Client: The binder, an antibody Fv, covers a patch on a resolvase-like protein from bacteria. The patch combines the start of the chain and its first strand, a loop carrying a histidine and two acidic residues, and a helix end that runs into a loop with an arginine and an aspartate. Here are the sequences, numbered sequentially along each chain.
Target: MTGLKIGYARVSTTGQDLTAQREGLIAFGVHPDEVYVDHGLTGTNRTRPGLREALAAVRSGDTLVVTKLDRLARSLPDARNIADELTTKGVTLSIGGS
Starting binder, HC then LC: VH: EVQLQESGPSLVKPSQTLSLTCSVTGDSVTNGFWNWIRKFPGNKLEYMGYIDHNGDTYYNPSLESRISITRDTSKNQYYLQLNSVTTEDTATYFCARDEEEVDFAYWGQGTTLTVSS VL: QAVVTQESALTTSPGETVTLTCRSSTGALTEGSNVNWVQEKPDHLFTGLIGGITNRLPGVPARFSGSLIGDKAALTITGAQTEDEAIYFCALRKGKNFVFGGGTKLTVL

Predicted complex (target, then binder):
């Protein structure tokens, strides 16, 4: 309520994943303009510029929204590192609307 | 209570660089988000950018090639530099500070800049 | 590119309730959006009122409230006072950026 909801989607090259993830993020209260996206996620795209932009955009009191944890992180250690960064910034992580 | 005051020239010639200072009292420039906003003739407001508590900056893409925001923590001031000004940069310039849940909570009085040959 | 739209002018009377609205051209505002309201009085006296759609800045009179009404953000003044005559701007956050509306001139007669 008090902050901005920023959405993150990670999609295949087909684009059909994108529509479903956007609709899910919008259903969770993310404005369409606040959805950040990474495309074509083979190993060479491991820099995840969309995620970096989303993390740079959040401020204390904001919520980062993903539809599923595997859109955000590829392993449990990775998930913990991202969650720790968000906690340090005062940002809530919401997975699937929670 | 946080107070902000803008200072700088009131007249600048085209192609010159505008440099403005925001002097802050009541809190440190290392706390929170410190903004620049301008109001054009005709009551149009434009967000210009910020410097945050870590010294990290953001600039409106419309200005990104020309704008710089910096700070001096020992003087408790932050600054706006806008390069290569034109008459379209004629406006009243404001510094403003966010609170935790309210952006643009506190504003300076504004300083009017005319760009004219 | 988002355009944020507000009523250009509204007139009310002391004691009446008036609602100002703020809408985005790029989609419905939601409870996940961040909308701020600021008040401008002569000469260039700006003060923040509301942030995060609903959060009133401490010191702002309780007659000012922010809400989401349908697809728009709203600023409601319940029991308007003559000193509330001002221009009211909303600012919609877009990532790290903000887009201001054109402002609503509120006249209190």
């Amino acid at each position: 309520m008090t902050g901005l909801k920023i959405g993150y989607a990670r999609v295949s090259t087909t684009g059909q994943d994108l529509t479903a993830q956007r609709e899910g993020l919008i259903a969770f209260g993310v404005h369409p303009d606040e959805v950040y996206v990474d495309h074509g996620l083979t190993g060479t795209n491991r820099t995840r510029p969309g995620l970096r932009e989303a993390l740079a955009a959040v401020r204390s009191g904001d919520t980062l929204v993903v539809t599923k944890l595997d859109r955000l992180a590829r392993s449990l250690p990775d998930a913990r590192n991202i969650a720790d960064e968000l906690t340090t910034k005062g940002v809530t992580l919401s997975i699937g609307g929670s | 209570e946080v107070q902000l005051q803008e200072s700088g020239p009131s007249l600048v010639k085209p192609s010159q660089t505008l440099s403005l200072t925001c002097s802050v009292t009541g809190d440190s420039v290392t706390n929170g988000f410190w903004n620049w906003i301008r109001k054009f003739p005709g009551n149009k407001l434009e967000y210009m950018g910020y410097i945050d508590h870590n010294g990290d900056t953001y600039y409106n893409p419309s200005l990104e090639s020309r704008i710089s925001i910096t700070r001096d923590t020992s003087k408790n001031q932050y600054y706006l530099q806008l390069n290569s000004v034109t008459t379209e940069d004629t406006a009243t310039y404001f510094c403003a500070r966010d609170e935790e849940e309210v952006d643009f909570a506190y504003w300076g009085q504004g300083t009017t800049l005319t760009v004219s040959s | 590119q988002a355009v944020v739209t507000q009523e250009s002018a509204l007139t009310t009377s002391p004691g009446e309730t008036v609602t100002l609205t703020c809408r985005s051209s790029t989609g419905a505002l939601t409870e996940g959006s961040n909308v701020n309201w600021v008040q401008e009085k002569p000469d260039h006296l700006f003060t923040g009122l509301i942030g995060g759609i609903t959060n009133r800045l401490p010191g702002v009179p309780a007659r000012f409230s922010g809400s989401l009404i349908g697809d728009k953000a709203a600023l409601t003044i319940t029991g308007a006072q003559t000193e509330d005559e001002a221009i009211y701007f909303c600012a919609l956050r877009k990532g790290k950026n903000f887009v201001f509306g054109g402002g609503t001139k509120l006249t209190v007669l």
What holds them together at the outset?

Consultant: On the HC side, Phe33 lies against target Arg59, and Asp98 and Asp103 form salt bridges with it. On the LC side, Lys94 pairs with target Asp33 and Arg93 with target Asp62, while Gly27, Gly32 and Gly95 make backbone hydrogen bonds to target His31, Lys5 and Glu34. Keep in mind that the structures and the binding outcomes are all computed estimates; nothing has been measured, and whether any design really binds is unknown.

Client: Can I order LC serine 33 to proline without worrying about losing binding? Ser33 sits in CDR-L1 and only grazes target Gly3, Leu4, Gly29 and His31.

Consultant: No, binding is predicted to drop by a large margin, so the parent sequence stays as it was. The model no longer places the binder with confidence. Proline is rigid, and it probably disturbs a loop whose neighbours hold the target.

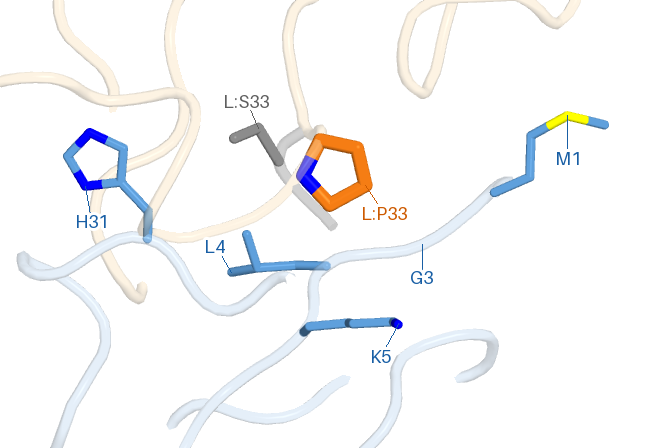
LC serine 33 to proline, laid onto the earlier design's pose, with the old side chain gray, the new one orange and target residues, including Leu4 and His31, blue. Throughout, dashed lines are the polar contacts of just the one model drawn; the description keeps to bonds found in a majority of the models.

Client: Is the variant with HC asparagine 54 to histidine and LC lysine 96 to arginine worse at binding the target than the parent sequence? Asn54, in CDR-H2, has no steady contact; Lys96, in CDR-L3, rests against target Ala56 and Ala57.

Consultant: No, it is predicted to be better, and both substitutions carry forward. LC Arg96 keeps the two alanines and adds a salt bridge with target Glu53, a natural match of charges. HC His54 still touches nothing steadily, while HC Glu101 gains a hydrogen bond to target Thr2. The pair was changed together, so the gain can't be divided between them.

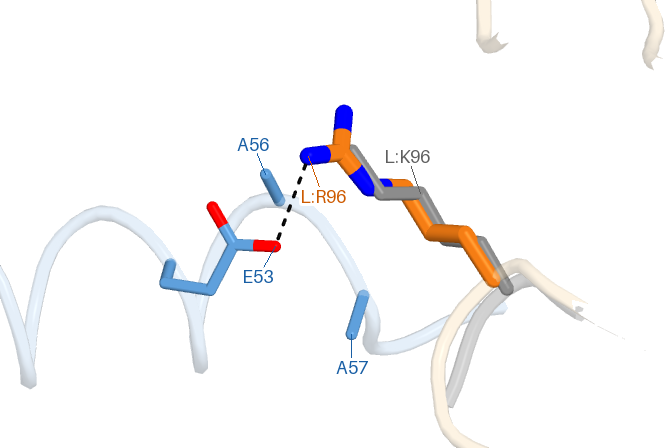
LC lysine 96 to arginine beside target Glu53, Ala56 and Ala57.

Client: What's the verdict on HC aspartate 103 to serine? In the current parent sequence, this CDR-H3 residue no longer holds its starting salt bridge with target Arg59 and has no steady contact.

Consultant: Favourable: predicted binding improves, and Ser103 is carried forward. The serine merely brushes target Arg59. That is too little to explain the gain, though it does suggest that a negative charge isn't needed here.

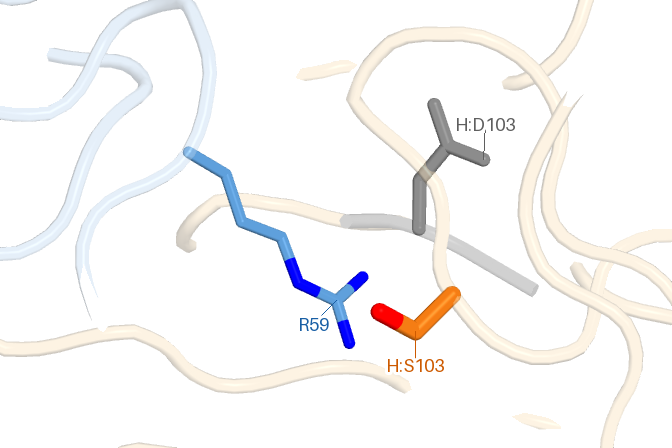
HC aspartate 103 to serine near target Arg59.

Client: True or false: LC asparagine 34 to tryptophan with LC asparagine 55 to histidine makes a weaker binder of the target. Asn34 lies against target Leu4, and Asn55, in CDR-L2, skims target Met1 and Thr2.

Consultant: True, it is predicted to become weaker, and neither substitution is kept. Trp34 covers target Gly3 as well as Leu4, and His55 still skims Thr2. Contact isn't lost at either position, so the contacts don't explain the drop; the bulk of tryptophan may be a poor fit.

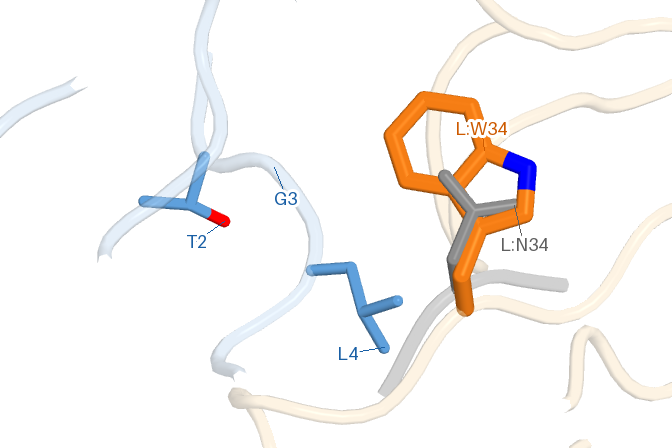
LC asparagine 34 to tryptophan beside target Thr2, Gly3 and Leu4.

Client: Could I trouble you to assess whether HC phenylalanine 33 to proline, with LC asparagine 55 to leucine, gives a better or a worse binder? Phe33, in CDR-H1, lies against target Arg59; Asn55 lightly touches target Met1 and Thr2.

Consultant: A much worse binder, by prediction, so the parent sequence stands. No trustworthy placement of the complex remains. Losing the broad aromatic ring beside Arg59 is a likely contributor, but Leu55 arrived with it and could share the blame.

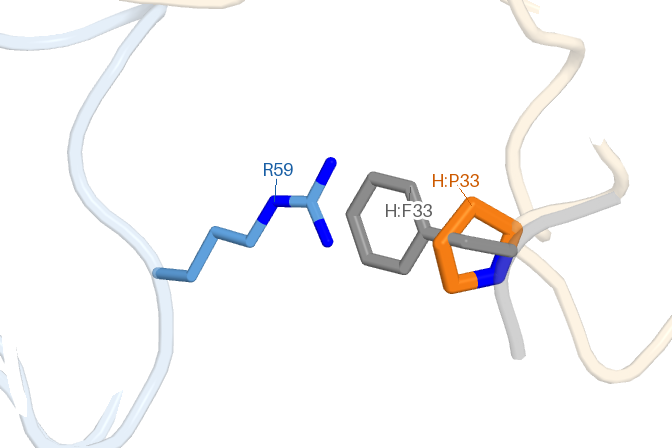
HC phenylalanine 33 to proline, laid onto the earlier design's pose, near target Arg59.

Client: So if I introduce HC tyrosine 50 to tryptophan and LC glutamate 31 to tyrosine, does binding go down? Tyr50, in CDR-H2, brushes target Arg59, and Glu31, in CDR-L1, brushes target Gly3.

Consultant: Yes, it is predicted to drop sharply, and both are left out. The model loses its confident placement. The old contacts were slight and don't account for so large a fall; extra bulk at one or both positions is a possible cause.

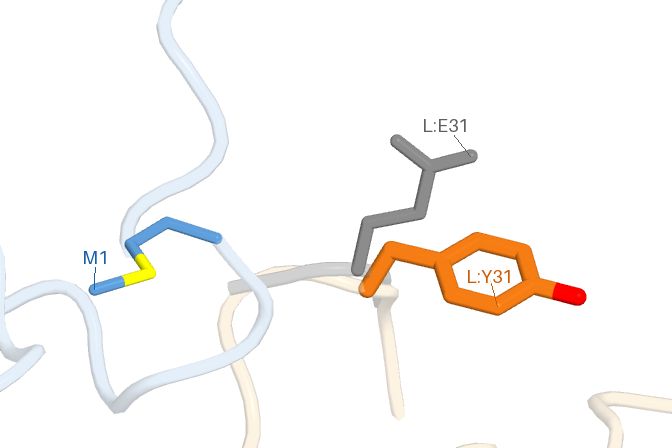
LC glutamate 31 to tyrosine near target Met1.

Client: Can I order HC phenylalanine 33 to valine with LC glycine 32 to alanine without worrying about losing binding? Phe33 covers target Arg59, and Gly32 shares a backbone-to-backbone hydrogen bond with target Lys5.

Consultant: No, binding likely drops, according to the prediction, and the parent sequence is unchanged. The binder shifts on the target. HC Val33 now meets target Met1, leaving HC Tyr50 to cover Arg59, and LC Ala32 rests on target His31. LC Thr30 loses its hydrogen bond to the backbone of target Gly29, and LC Asn34 leaves Leu4. Valine is smaller and not aromatic, which probably makes it a weaker partner for Arg59, but the alanine can't be cleared or blamed from this design.

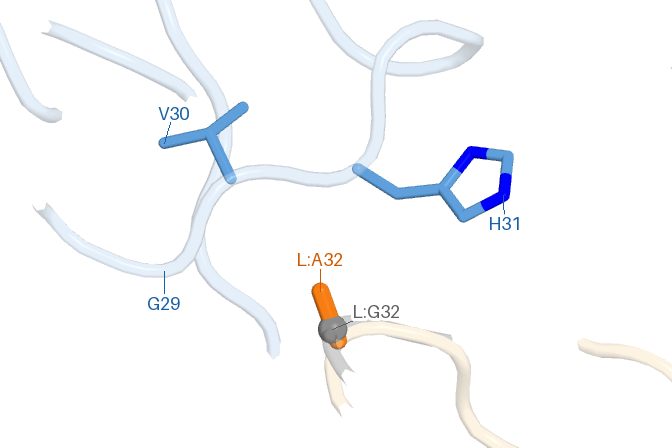
LC glycine 32 to alanine, with the old binder laid onto the new pose, near target Gly29, Val30 and His31.

Client: Is the variant with LC glycine 32 to methionine and LC glycine 95 to tyrosine worse than the parent sequence? Gly32 has its backbone bond with target Lys5, and Gly95, in CDR-L3, makes a backbone hydrogen bond to target Glu34.

Consultant: Yes, it is predicted to be far worse, and neither is adopted. The modelled complex becomes unreliable. Both positions gain a large side chain where there was none, so crowding is the likely problem, at one or both.

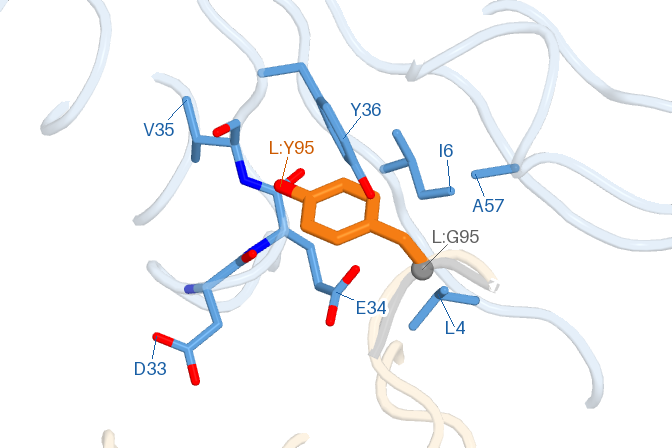
LC glycine 95 to tyrosine, laid onto the earlier design's pose, near target Asp33, Glu34 and Ala57.

Client: What's the verdict on LC glutamate 31 to tyrosine with LC glycine 32 to proline? Glu31 just reaches target Gly3; Gly32 holds target Lys5 through its backbone.

Consultant: Unfavourable, with much weaker predicted binding; the parent sequence is retained. The model offers no dependable placement. A rigid proline may well upset the backbone contact with Lys5, though Tyr31 is bulky too and the two effects aren't separated.

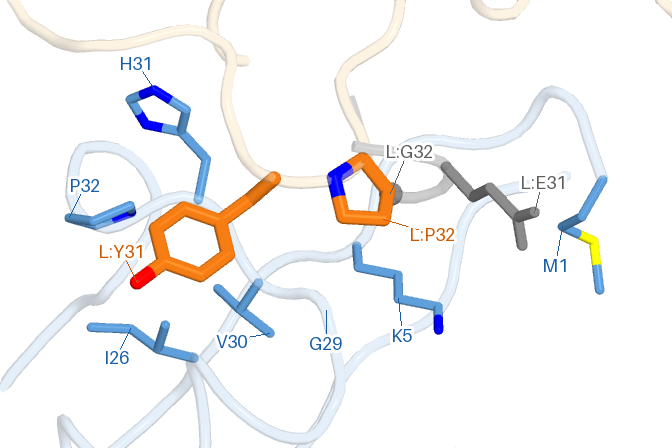
LC glutamate 31 to tyrosine and LC glycine 32 to proline near target Met1, Lys5, Gly29 and His31.

Client: True or false: LC glycine 32 to glutamate with LC glycine 52 to tyrosine makes the binder weaker. Gly32 is bonded to target Lys5 as before, and Gly52, in CDR-L2, grazes target Thr2.

Consultant: True, it is predicted to become much weaker, and both are dropped. Again the pose can't be trusted. A glutamate might have been hoped to attract Lys5, but no such pairing is seen; added bulk at the two glycines is the simpler suspicion.

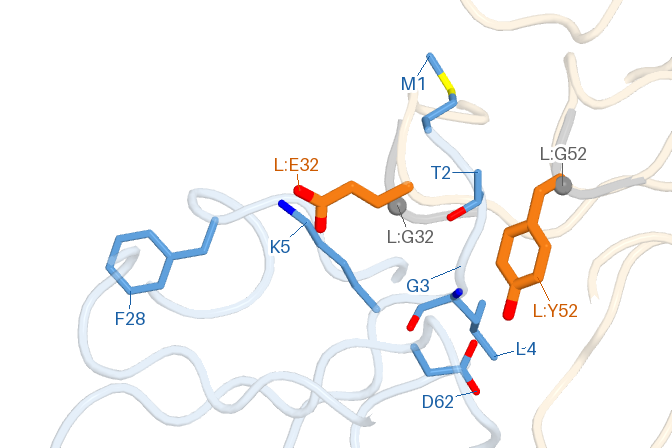
LC glycine 32 to glutamate and LC glycine 52 to tyrosine, laid onto the earlier design's pose, near target Thr2, Leu4, Lys5 and Asp62.

Client: Could I trouble you to assess whether LC glycine 32 to tyrosine, with LC threonine 54 to serine, gives a better or a worse binder? Gly32 still has the Lys5 bond, while Thr54 has no steady contact.

Consultant: A worse binder, by prediction, and the parent sequence holds. Tyr32 lies against target Gly29, but the bond with Lys5 is gone, and so is the hydrogen bond from LC Thr30 to the backbone of Gly29. The large ring probably displaces these contacts. Ser54 still touches nothing steadily.

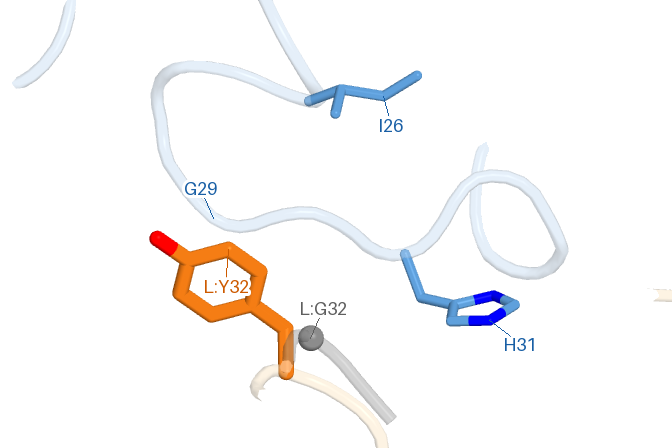
LC glycine 32 to tyrosine, with the old binder laid onto the new pose, near target Ile26, Gly29 and His31.

Client: So if I introduce HC glutamate 99 to aspartate and HC valine 102 to glycine, does binding go down? Both sit in CDR-H3, and neither has a steady contact.

Consultant: No, it is predicted to go up, and both are carried forward. Asp99 and Gly102 remain without steady contacts. The visible gains are in the LC, where Thr26 settles against target Asp33 and Gly27 makes a backbone hydrogen bond to target His31. How the HC changes lead to that isn't explained by the contacts.

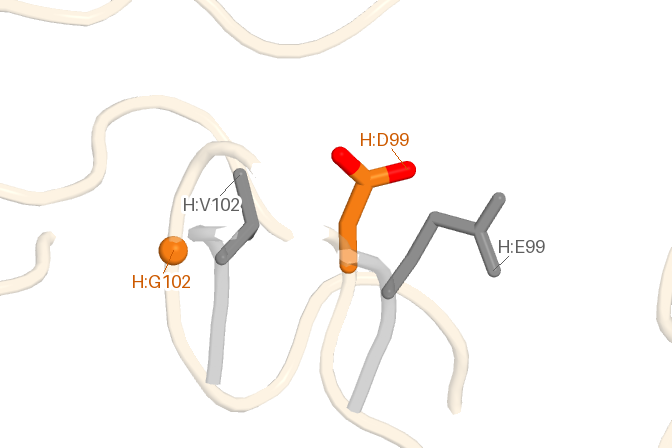
HC glutamate 99 to aspartate and HC valine 102 to glycine, with no target residue close enough to be drawn.

Client: Can I order LC threonine 30 to glycine with LC glycine 32 to proline without worrying about losing binding? The side chain of Thr30 bonds to the backbone of target Gly29, and Gly32 to that of target Lys5.

Consultant: No, a large drop is predicted, and neither is kept. The binder's placement becomes uncertain. Glycine has no side chain to replace threonine's polar contact, and proline may strain the loop; either could be responsible.

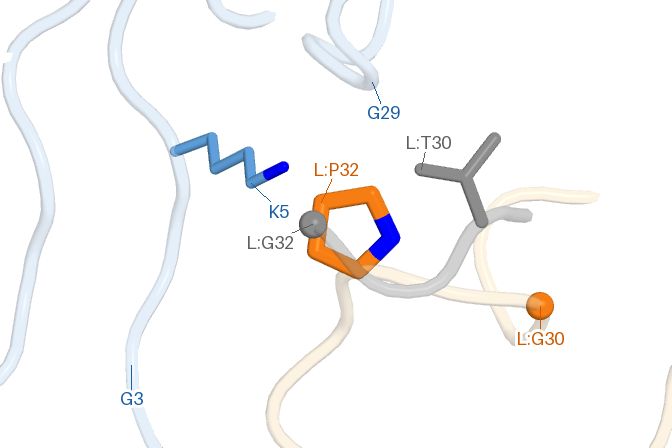
LC threonine 30 to glycine and LC glycine 32 to proline near target Gly3, Lys5 and Gly29.

Client: Is the variant with HC glutamate 100 to lysine and LC glycine 32 to alanine worse than the parent sequence? Glu100 has no steady contact, and Gly32 keeps its bond with Lys5.

Consultant: No, it is predicted to be better, and both substitutions join the parent sequence. HC Lys100 makes a backbone hydrogen bond to target Thr2, and LC Ala32 rests on target His31. HC Phe33 extends to target Ser60, HC Tyr50 covers Arg59, and HC His53 hydrogen-bonds to Ser60. In exchange, several LC contacts go, including the Lys5 bond and Thr30's bond to Gly29. The stronger HC contacts probably outweigh those losses, but the two substitutions can't be credited separately.

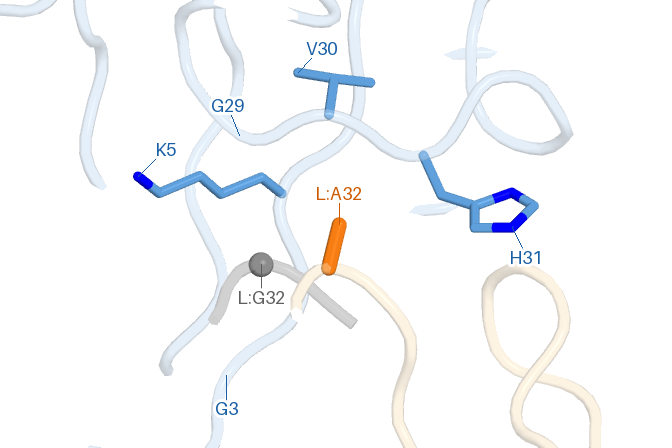
LC glycine 32 to alanine near target Lys5, Gly29, Val30 and His31.

Client: What's the verdict on HC glutamate 101 to serine? Glu101 now only grazes target Thr2.

Consultant: Neutral. Predicted binding is about the same, so the parent sequence keeps Glu101. Ser101 grazes Thr2 just as lightly, which suggests that the glutamate's charge matters little here.

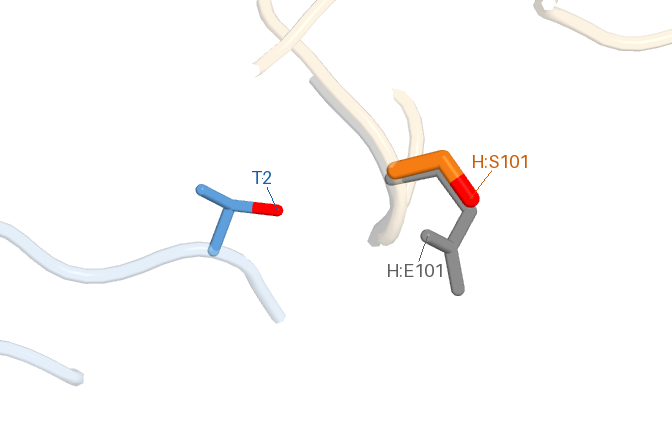
HC glutamate 101 to serine near target Thr2.

Client: True or false: HC glycine 102 to aspartate with LC lysine 94 to proline makes a weaker binder. Gly102 brushes target Thr2, and Lys94 forms a salt bridge with target Asp33.

Consultant: True, it is predicted to become far weaker, and neither is taken up. The complex can't be placed with confidence. Proline can't replace lysine's positive charge opposite Asp33, a likely cause, although Asp102 may contribute.

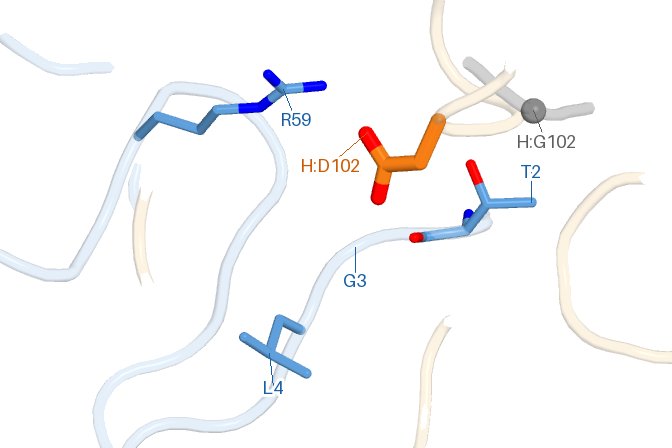
HC glycine 102 to aspartate, laid onto the earlier design's pose, near target Thr2, Leu4 and Arg59.

Client: Which design comes out on top, then?

Consultant: The one that brought in HC Lys100 and LC Ala32. It also carries HC His54, Asp99, Gly102 and Ser103, and LC Arg96. It is predicted to bind far better than the starting binder.
Best design, HC then LC: VH: EVQLQESGPSLVKPSQTLSLTCSVTGDSVTNGFWNWIRKFPGNKLEYMGYIDHHGDTYYNPSLESRISITRDTSKNQYYLQLNSVTTEDTATYFCARDDKEGSFAYWGQGTTLTVSS VL: QAVVTQESALTTSPGETVTLTCRSSTGALTEASNVNWVQEKPDHLFTGLIGGITNRLPGVPARFSGSLIGDKAALTITGAQTEDEAIYFCALRKGRNFVFGGGTKLTVL

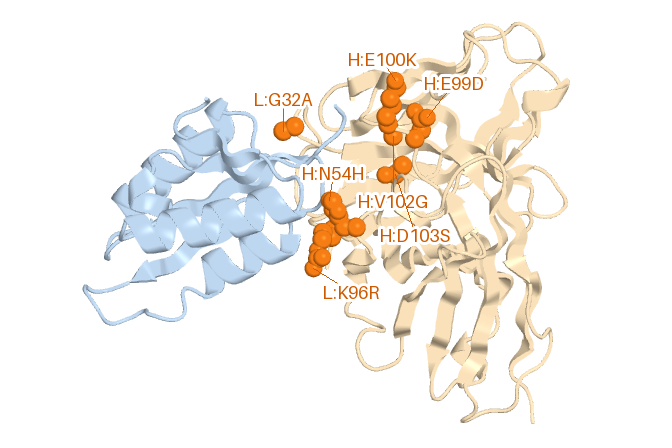
The whole final complex, with the target pale blue, the binder pale orange and the side chains that differ from the start shown as orange spheres.

Client: What does this target want from a binder?

Consultant: The predictions favor matching its charges first. Keep a lysine at LC 94 for target Asp33 and an arginine at LC 93 for Asp62; Arg93 was never varied, so its case rests on contacts alone. At LC 96, a long, positive arginine suits the stretch from Ala56 to Arg59, though it was tested only alongside HC His54.

Target Arg59 seems to want an aromatic neighbour and an acid. HC Phe33 and Tyr50 supply the rings: proline and valine at 33, and tryptophan at 50, all did worse, each with a partner change. HC Asp98 supplies the acid, also untested. A second acid at HC 103 looks unnecessary, since serine alone did better.

Keep the LC loop facing Gly29 to His31 compact. At LC 32, glycine or alanine is favored; alanine appears in one better and one worse design, while methionine, glutamate, tyrosine and proline all lost, always in company. Avoid proline at LC 33, the one clear single-change warning. Retaining Thr30, Glu31 and Gly95 is the cautious choice, because their replacements fared badly in combinations.

Near Thr2, HC 100 can contribute through its backbone, and HC 101 tolerates glutamate or serine. Small residues look safest at HC 102, where glycine was part of a gain and aspartate part of a loss.